# Redesigning a two-helix minibinder against a MORN-variant repeat protein

The target is a MORN variant repeat-containing protein from the bacterium Dokdonia; the chain used here may be only one of its domains. The binder is a 71-residue minibinder with two helices joined by a loop.

The site lies mostly on the target's strands. Phe31, Trp74, Leu76, Tyr78, Leu97 and Phe123 offer greasy and aromatic surface, and charged residues surround them: Lys51, Arg53, Arg84, Arg102 and Arg104 on the basic side, Glu64, Glu87, Glu109 and Asp110 on the acidic. Both the structures and the outcomes below were computed from predicted complexes and judged at the interface; nothing was measured.

Target sequence: MKLRSIILFLLIVGYQNVFSQDTLSVKEIYFDNNLAYQDYNDELFTGVAQKLRKNGNGHIVAEEIYKNGVLLEWKLFYNKSHRRLAENVFYYKKYPLAPKERIRYTTNEDGKFTERTYYDTNFKKTLVTRHKDTTLIYKCPYKDGKKDGEEFCINDNGNPTITKFINGKKNN

Starting binder, the first parent: MAEETDIREVQRIFMDIYLDLLDSFPVDIDDDDASPSDAEELEELSEMFFERFFEIAKELVKRERERRERR

The predicted pose of the binder on its target:
Amino acid sequence: MKLRSIILFLLIVGYQNVFSQDTLSVKEIYFDNNLAYQDYNDELFTGVAQKLRKNGNGHIVAEEIYKNGVLLEWKLFYNKSHRRLAENVFYYKKYPLAPKERIRYTTNEDGKFTERTYYDTNFKKTLVTRHKDTTLIYKCPYKDGKKDGEEFCINDNGNPTITKFINGKKNN
Amino acid sequence: MAEETDIREVQRIFMDIYLDLLDSFPVDIDDDDASPSDAEELEELSEMFFERFFEIAKELVKRERERRERR
């Protein structure tokens, strides 16, 4: 990589960092008509609103990500020692409060686990998946908020199992 | 004015209650090495709160849609 390319890259990264400093406390924004505004100037908020843990010495427990006053993403962090992402919720832009995807991250002695729950615009589950590291270990479709279709699971022996559901009821 | 709580305010109140509950959890969830049973309890708690929040949110969204349709 040429020196000019490195310098340009560093300038671009530095420039973006300056613009990414739109970070406020959750107490510095207010809501009107389902939109978030900056309390200081009454303008629509674009940026990150942070919530500190009550008992933590400035540790961030949650973040809300906004664009033009619309909540797009909510983050929950594991506690103070690592600021590791515990949960992530992505929202539909046009449907207030409606989650599109909810992701939970857990780690234990067996590995890193990721659970994704997908929703329609009416707050009903449509799909749940679980991964151990990058390997799918669970998948279940939903219709009208009830299990419907094939529930895939890796059993304790490491073998795939399929359970069929119709309108929330097993139909083996 | 006094009775129309913005649905974002309700979302924040719910998330604050959730975070307060996590703070009161008897096992320190700060620990990356939390036991598998503690992690399962946290997942169940999280699922319960989000499901409850979704029921409230559905009602609020319904009221908001009805309010806008009167125009």

## Trial 1: E47Y + F50I

Both substitutions were on helix 2. Glu47 formed salt bridges with the target's Arg102, Arg104 and Lys125, and Phe50 lay against Arg102. The variant scored level with the parent, which was kept. The binder shifted in its predicted pose: Tyr47 only grazed Arg104, while Ile50 reached Leu76. New contacts elsewhere, such as Met15 with Leu76, may have offset the lost salt bridges.

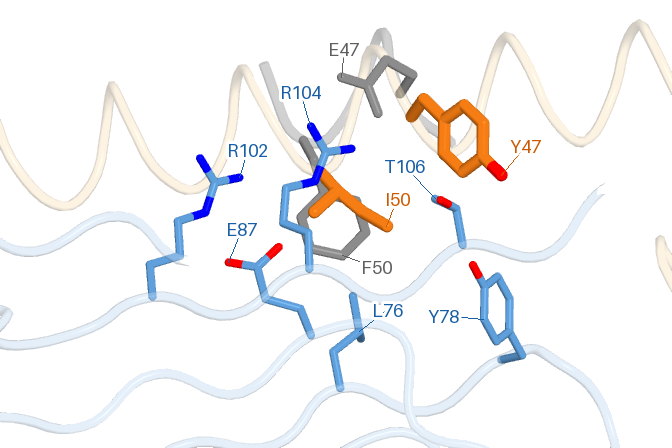
E47Y + F50I near target Leu76, Tyr78, Glu87, Arg102, Arg104 and Thr106, with the old side chains gray, the new ones orange and the target's residues blue. Dashes in these pictures mark polar contacts in a single prediction; the discussion ignores those that don't recur across predictions.

## Trial 2: D6N + Y18N

On helix 1, Asp6 touched the target's Phe31 and hydrogen-bonded to the backbone of Asn33 and Asn34, while Tyr18 rested on Trp74 and Leu76. The pair ranked below the parent, which stayed in place. The prediction gave no pose reliable enough to read new contacts. A likely factor is that asparagine, small and polar, is a poor match for the greasy surface beneath Tyr18.

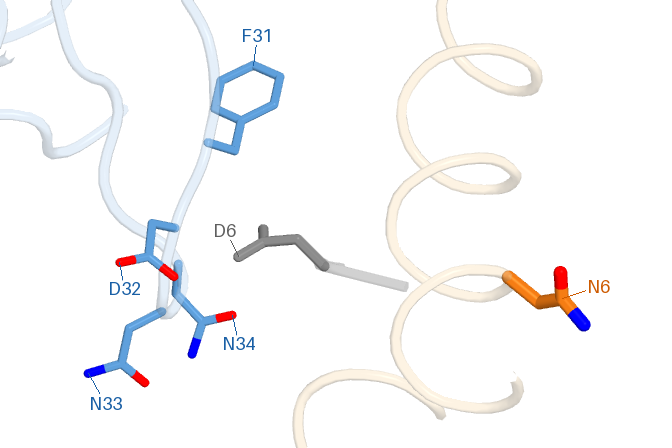
D6N near target Phe31, Asp32, Asn33 and Asn34.

## Trial 3: M15K + D30L

Met15, on helix 1, sat against the target's Trp74; Asp30, in the loop, skimmed Asn79, Lys80 and Ser81. This variant was predicted to bind worse, and the parent was retained. Its contacts could not be read with confidence. Lysine's charge probably suits the surface of Trp74 less well than methionine does, though the two changes were not separated.

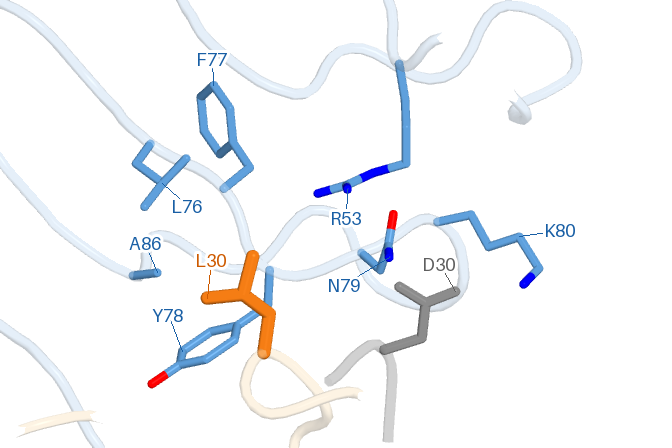
D30L near target Arg53, Leu76, Phe77, Tyr78, Asn79, Lys80 and Ala86.

## Trial 4: E9F + D30S

Glu9, on helix 1, lay on the target's Phe31, and Asp30 again made only light contact with Asn79, Lys80 and Ser81. The variant scored below the parent, so nothing was carried forward. With no dependable pose, the contacts do not explain the result. Both substitutions removed a negative charge, but whether that mattered is open.

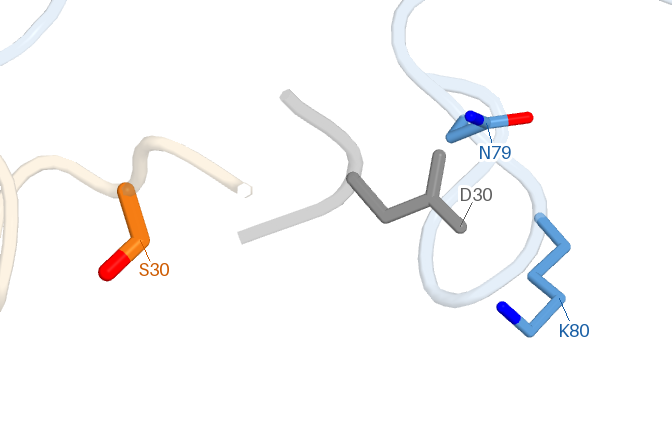
D30S near target Asn79 and Lys80.

## Trial 5: F50L + K58R

Here two helix 2 positions changed: Phe50, against the target's Arg102, and Lys58, against Phe123. The result ranked lower than the parent, which remained. The new contacts were too uncertain to describe. Because K58R keeps the positive charge, the loss of Phe50's aromatic ring is the more obvious suspect, but this trial alone cannot settle it.

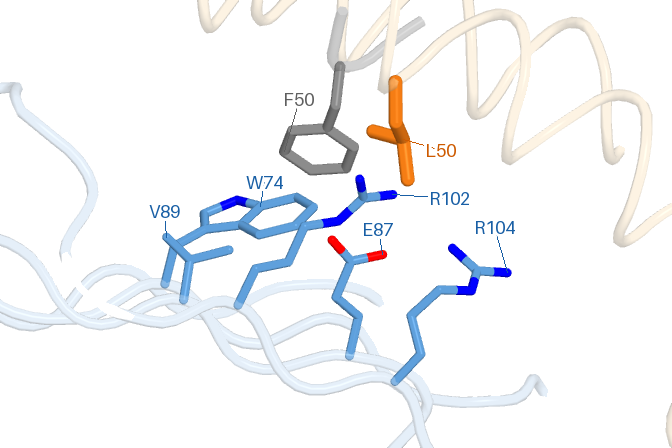
F50L near target Trp74, Glu87, Val89, Arg102 and Arg104.

## Trial 6: Q11V + F50W

Gln11, on helix 1, hydrogen-bonded to the target's Tyr91 and touched Leu97; Phe50 still lay against Arg102. The double variant was predicted to bind worse than the parent, which was kept. Again no trustworthy pose emerged. Valine's side chain cannot hydrogen-bond to Tyr91, which may account for part of the loss; the share due to the bulkier tryptophan is unknown.

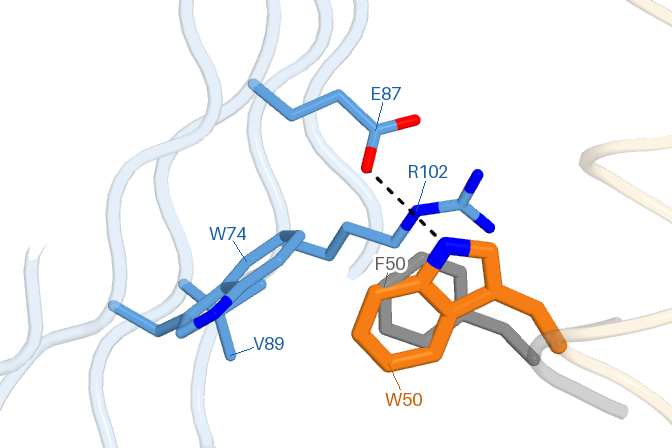
F50W near target Trp74, Glu87, Val89 and Arg102.

## Trial 7: Y18L + I29N

Tyr18 covered the target's Trp74 and Leu76, and the loop residue Ile29 brushed Tyr78 and Asn79. This combination ranked below the parent, leaving it unchanged. The model did not place the new side chains reliably. Leucine is still greasy, so what position 18 lost was the aromatic ring and its hydroxyl, a plausible cause of the drop.

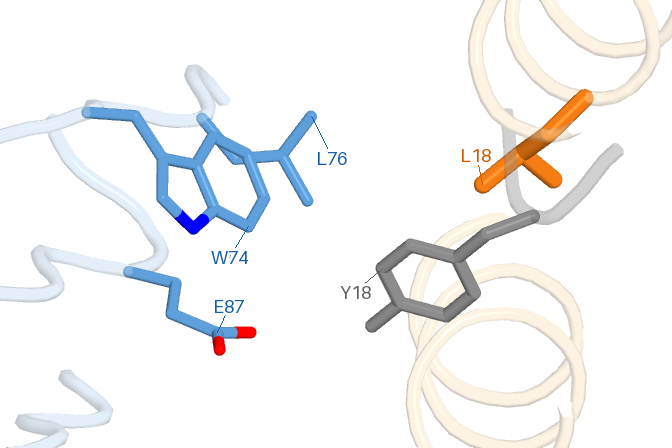
Y18L near target Trp74, Leu76 and Glu87.

## Trial 8: A39S + K58R

Ala39, on helix 2, had no steady contact with the target, while Lys58 lay against Phe123. The variant scored above the parent and became the new parent. Ser39 still made no steady contact, but Arg58 covered Asn122 as well as Phe123. Arginine's larger side chain probably helped it span both. Tyr18 also gained a hydrogen bond to Arg102.

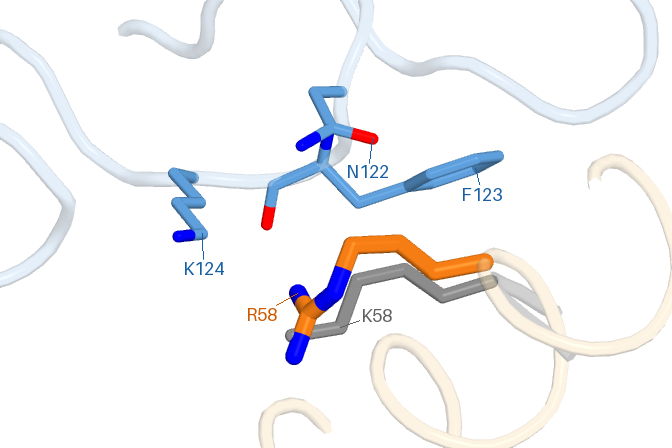
K58R near target Asn122, Phe123 and Lys124.

## Trial 9: S35N + P36K

Ser35, at the end of the loop, and Pro36, at the start of helix 2, both touched the target's Tyr78. The pair was predicted to bind better and was carried forward. The pose shifted: Asn35 now skimmed Asn108 and Glu109, while Lys36 formed salt bridges with Asp110 and Asp156. A positive charge facing acidic residues is the likeliest gain, and it came despite Tyr18 losing its contacts with Trp74 and Arg102.

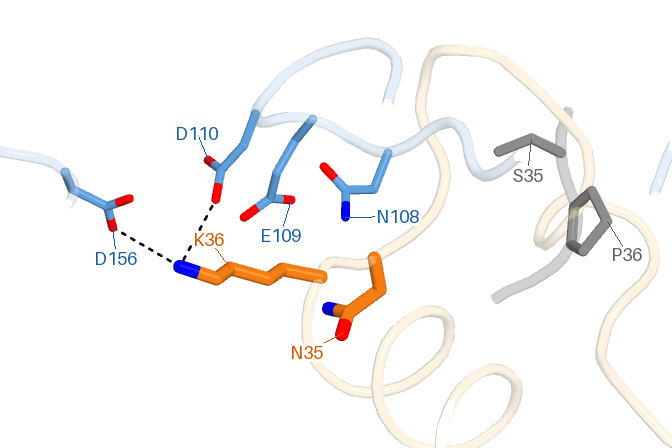
S35N + P36K near target Asn108, Glu109, Asp110 and Asp156, with the old binder laid onto the new pose.

## Trial 10: N35T + L42F

Asn35 made slight contact with the target's Asn108 and Glu109, and Leu42, on helix 2, grazed Tyr78. The variant ranked above its parent and replaced it. Thr35 behaved much as Asn35 had, whereas Phe42 covered Leu76, Tyr78, Ala86, Arg104 and Thr106. The larger aromatic side chain probably filled space that leucine left open.

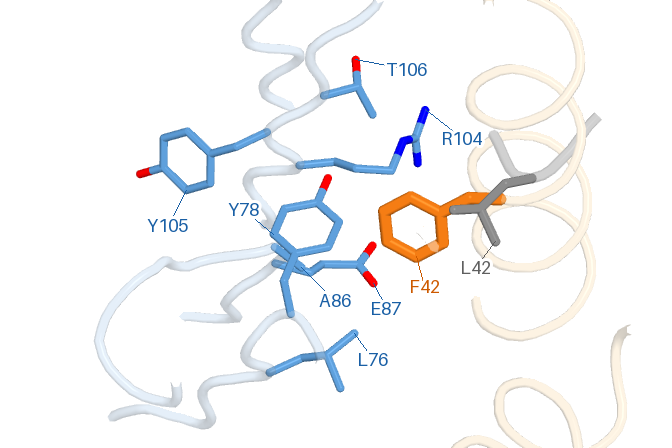
L42F near target Leu76, Tyr78, Ala86, Glu87, Arg104, Tyr105 and Thr106.

## Trial 11: D31P + E47D

Asp31, in the loop, touched the target's Thr107 and formed a salt bridge with Arg84; Glu47 bridged Arg102, Arg104 and Lys125. This variant scored higher and became the parent. Pro31 rested on Tyr78, Ser81 and Arg84. Asp47 kept both arginines but lost Lys125 and sat near Glu115, a like charge. Proline's nonpolar ring against Tyr78 may have outweighed the lost salt bridges, though the two effects were not isolated.

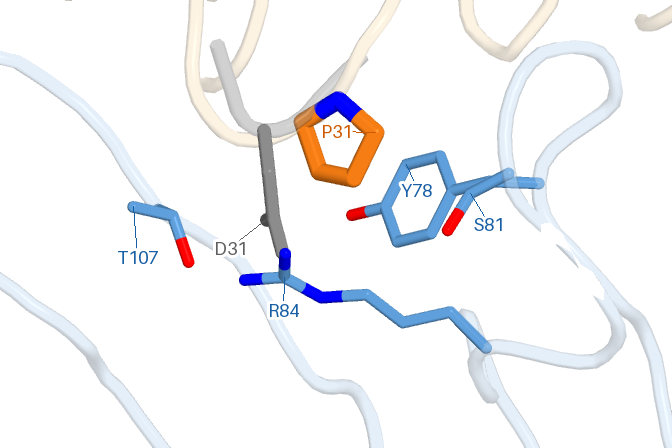
D31P near target Tyr78, Ser81, Arg84 and Thr107.

## Trial 12: R12H + F50L

Arg12, on helix 1, hydrogen-bonded to the backbone of the target's Val26, lay against Phe31 and formed a salt bridge with Glu64. Phe50 now covered Glu87, Val89 and Arg102. The variant ranked far below the parent, which stayed. His12 kept Phe31 and a hydrogen bond to Glu64 but lost Val26; Leu50 touched Trp74 and Arg102. Both shorter side chains gave up contacts, a likely source of the loss.

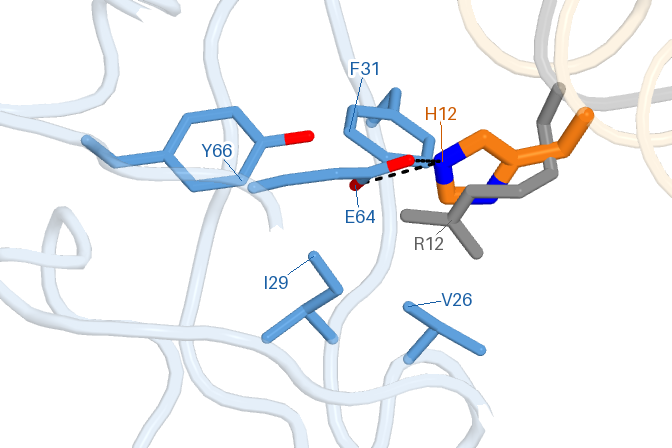
R12H near target Val26, Ile29, Phe31, Glu64 and Tyr66.

## Trial 13: T5D + T35I

Thr5, on helix 1, had no steady contact, and Thr35 only skimmed the target's Asn108 and Glu109. The prediction was much worse than for the parent, which was retained. Asp5 hydrogen-bonded to the backbone of Asn33 but sat beside the target's Asp32, where like charges probably repel. Ile35 made no steady contact, and Val27 lost its contacts with Tyr78 and Asn79.

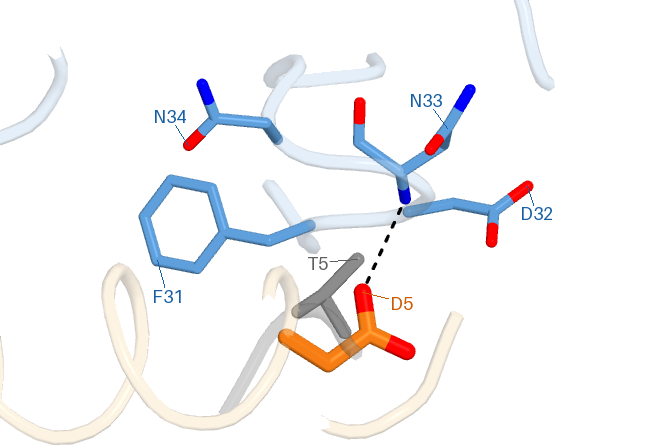
T5D near target Phe31, Asp32, Asn33 and Asn34.

## Trial 14: R12H + D23E

Arg12 held the target's Val26, Phe31 and Glu64 as before, while Asp23, also on helix 1, formed a salt bridge with Arg53. The pair scored below the parent, so the parent stood. His12 hydrogen-bonded to Glu64 but not to Val26's backbone. Glu23 still touched Arg53 without the salt bridge, and hydrogen-bonded to the backbone of Lys54. Weaker charge pairing at both positions is a reasonable explanation.

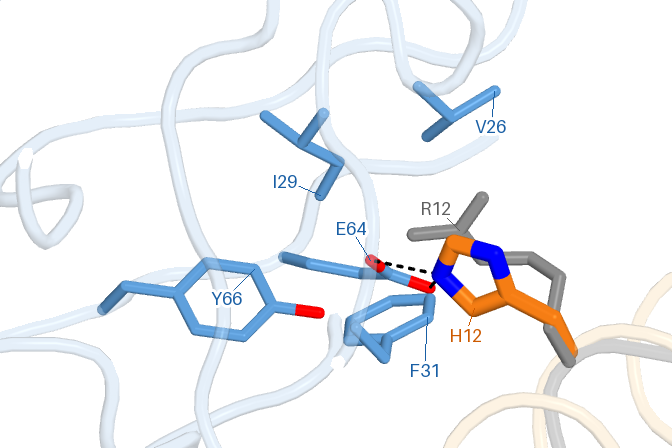
R12H near target Val26, Ile29, Phe31, Glu64 and Tyr66.

## Trial 15: R8A + R12H

Arg8, on helix 1, covered the target's Phe31 and Leu97, and Arg12 made the contacts already described. This variant, too, was predicted to bind worse, and the parent was unchanged. Ala8 still touched Phe31, Leu97 and Asn34, while His12 again lost the hydrogen bond to Val26's backbone. Trading arginine's full charge near Glu64 for histidine probably contributed.

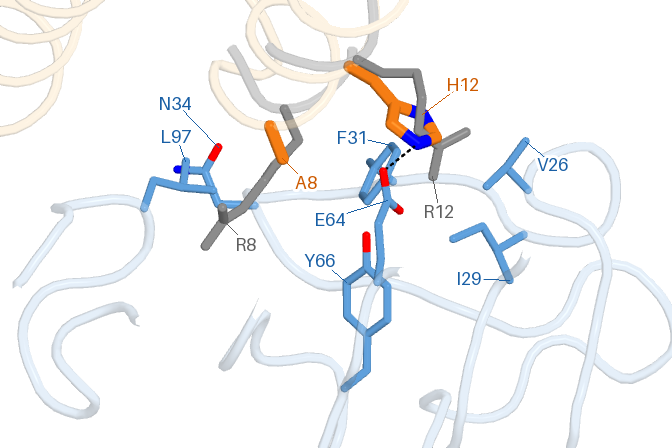
R8A + R12H near target Val26, Ile29, Phe31, Asn34, Glu64, Tyr66 and Leu97.

## Trial 16: I29F + S46Q

Ile29 grazed the target's Tyr78 and Lys80; Ser46, on helix 2, hydrogen-bonded to Glu87, Arg102 and Arg104. The variant fell far below the parent, which was kept. Phe29 merely brushed Tyr78, and Gln46 had only slight contact with the two arginines. Glutamine's extra bulk may not fit there. Lys36 also lost its salt bridge with Asp110.

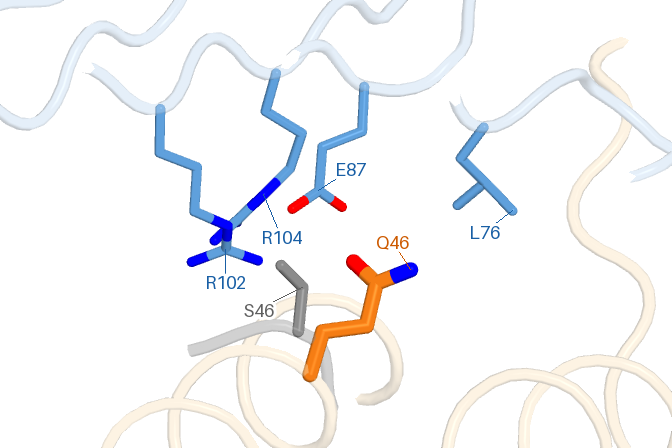
S46Q near target Leu76, Glu87, Arg102 and Arg104.

## Trial 17: L19D + R58L

Leu19, on helix 1, was set among the target's Lys51, Val61, Ala62 and Trp74. Arg58 covered Asn122 and Phe123, close to the like-charged Lys124. The result ranked far lower, and the parent remained. The pose shifted, leaving Asp19 touching only Lys51, while Leu58 met Ala98 and Phe123. A charged side chain is probably a poor fit for the greasy surface under position 19.

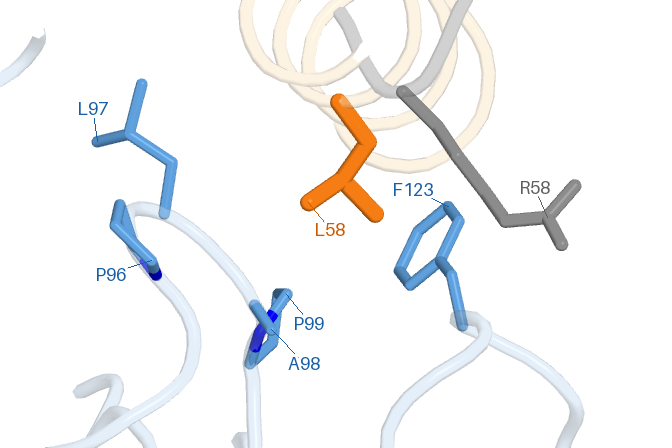
R58L near target Pro96, Leu97, Ala98, Pro99 and Phe123, with the old binder laid onto the new pose.

## Trial 18: K36D + F42H

Lys36 formed a salt bridge with the target's Asp110, and Phe42 covered Leu76, Ala86, Glu87, Arg104 and Thr106. The variant was predicted to bind far worse than the parent. Asp36 sat near Glu109, a like charge, and His42 only skimmed Tyr78 and Glu87. Reversed charge and lost greasy contact probably both counted.

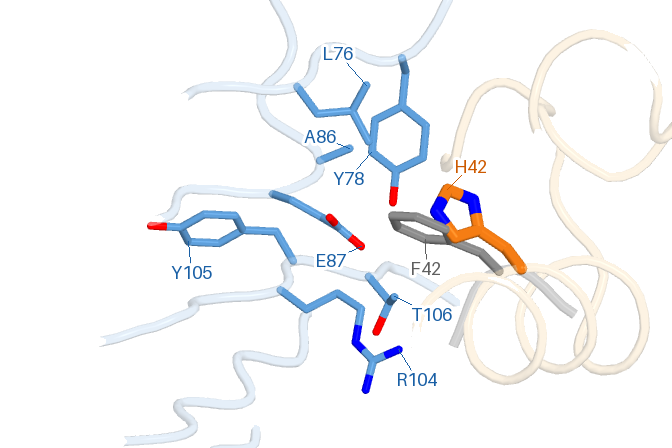
F42H near target Leu76, Tyr78, Ala86, Glu87, Arg104, Tyr105 and Thr106.

## The best design

The parent left standing was the trial 11 design, which ranked far above the start. It carries D31P, S35T, P36K, A39S, L42F, E47D and K58R.

Final binder sequence: MAEETDIREVQRIFMDIYLDLLDSFPVDIDPDDATKSDSEEFEELSDMFFERFFEIARELVKRERERRERR

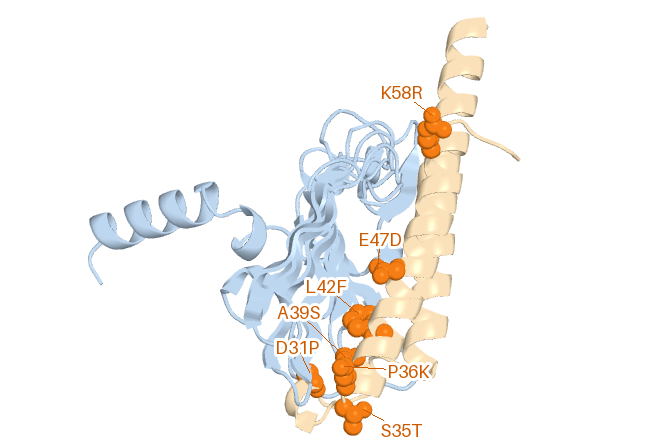
The whole final complex, target pale blue and binder pale orange, with side chains that differ from the start as orange spheres.

## What this target wants from a binder

The predictions favor greasy side chains facing the target's central surface: leucine at 19, phenylalanine at 42 and 50, and tyrosine at 18 over Trp74. Position 50 lost rank with leucine or tryptophan, always alongside another change, and merely held level with isoleucine.

Around that core, charge should oppose charge. Arg12 suits Glu64 and Val26's backbone; histidine there ranked lower in all three trials, each with a different partner. Lys36 suits Asp110, while Asp16, Asp20 and Asp23 pair with Lys51, Lys54 and Arg53. An acid at 47 meets Arg102 and Arg104, but tyrosine there, paired with F50I, cost nothing overall, so that preference is tentative. Small Ser46 and long, basic Arg58 also look favorable, though neither was tested alone.

What the predictions advise against is an acid near the target's Asp32 or Glu109, as at positions 5 and 36, and charged or small polar side chains over the greasy core. Since every trial paired two substitutions, these remain leanings to test one at a time.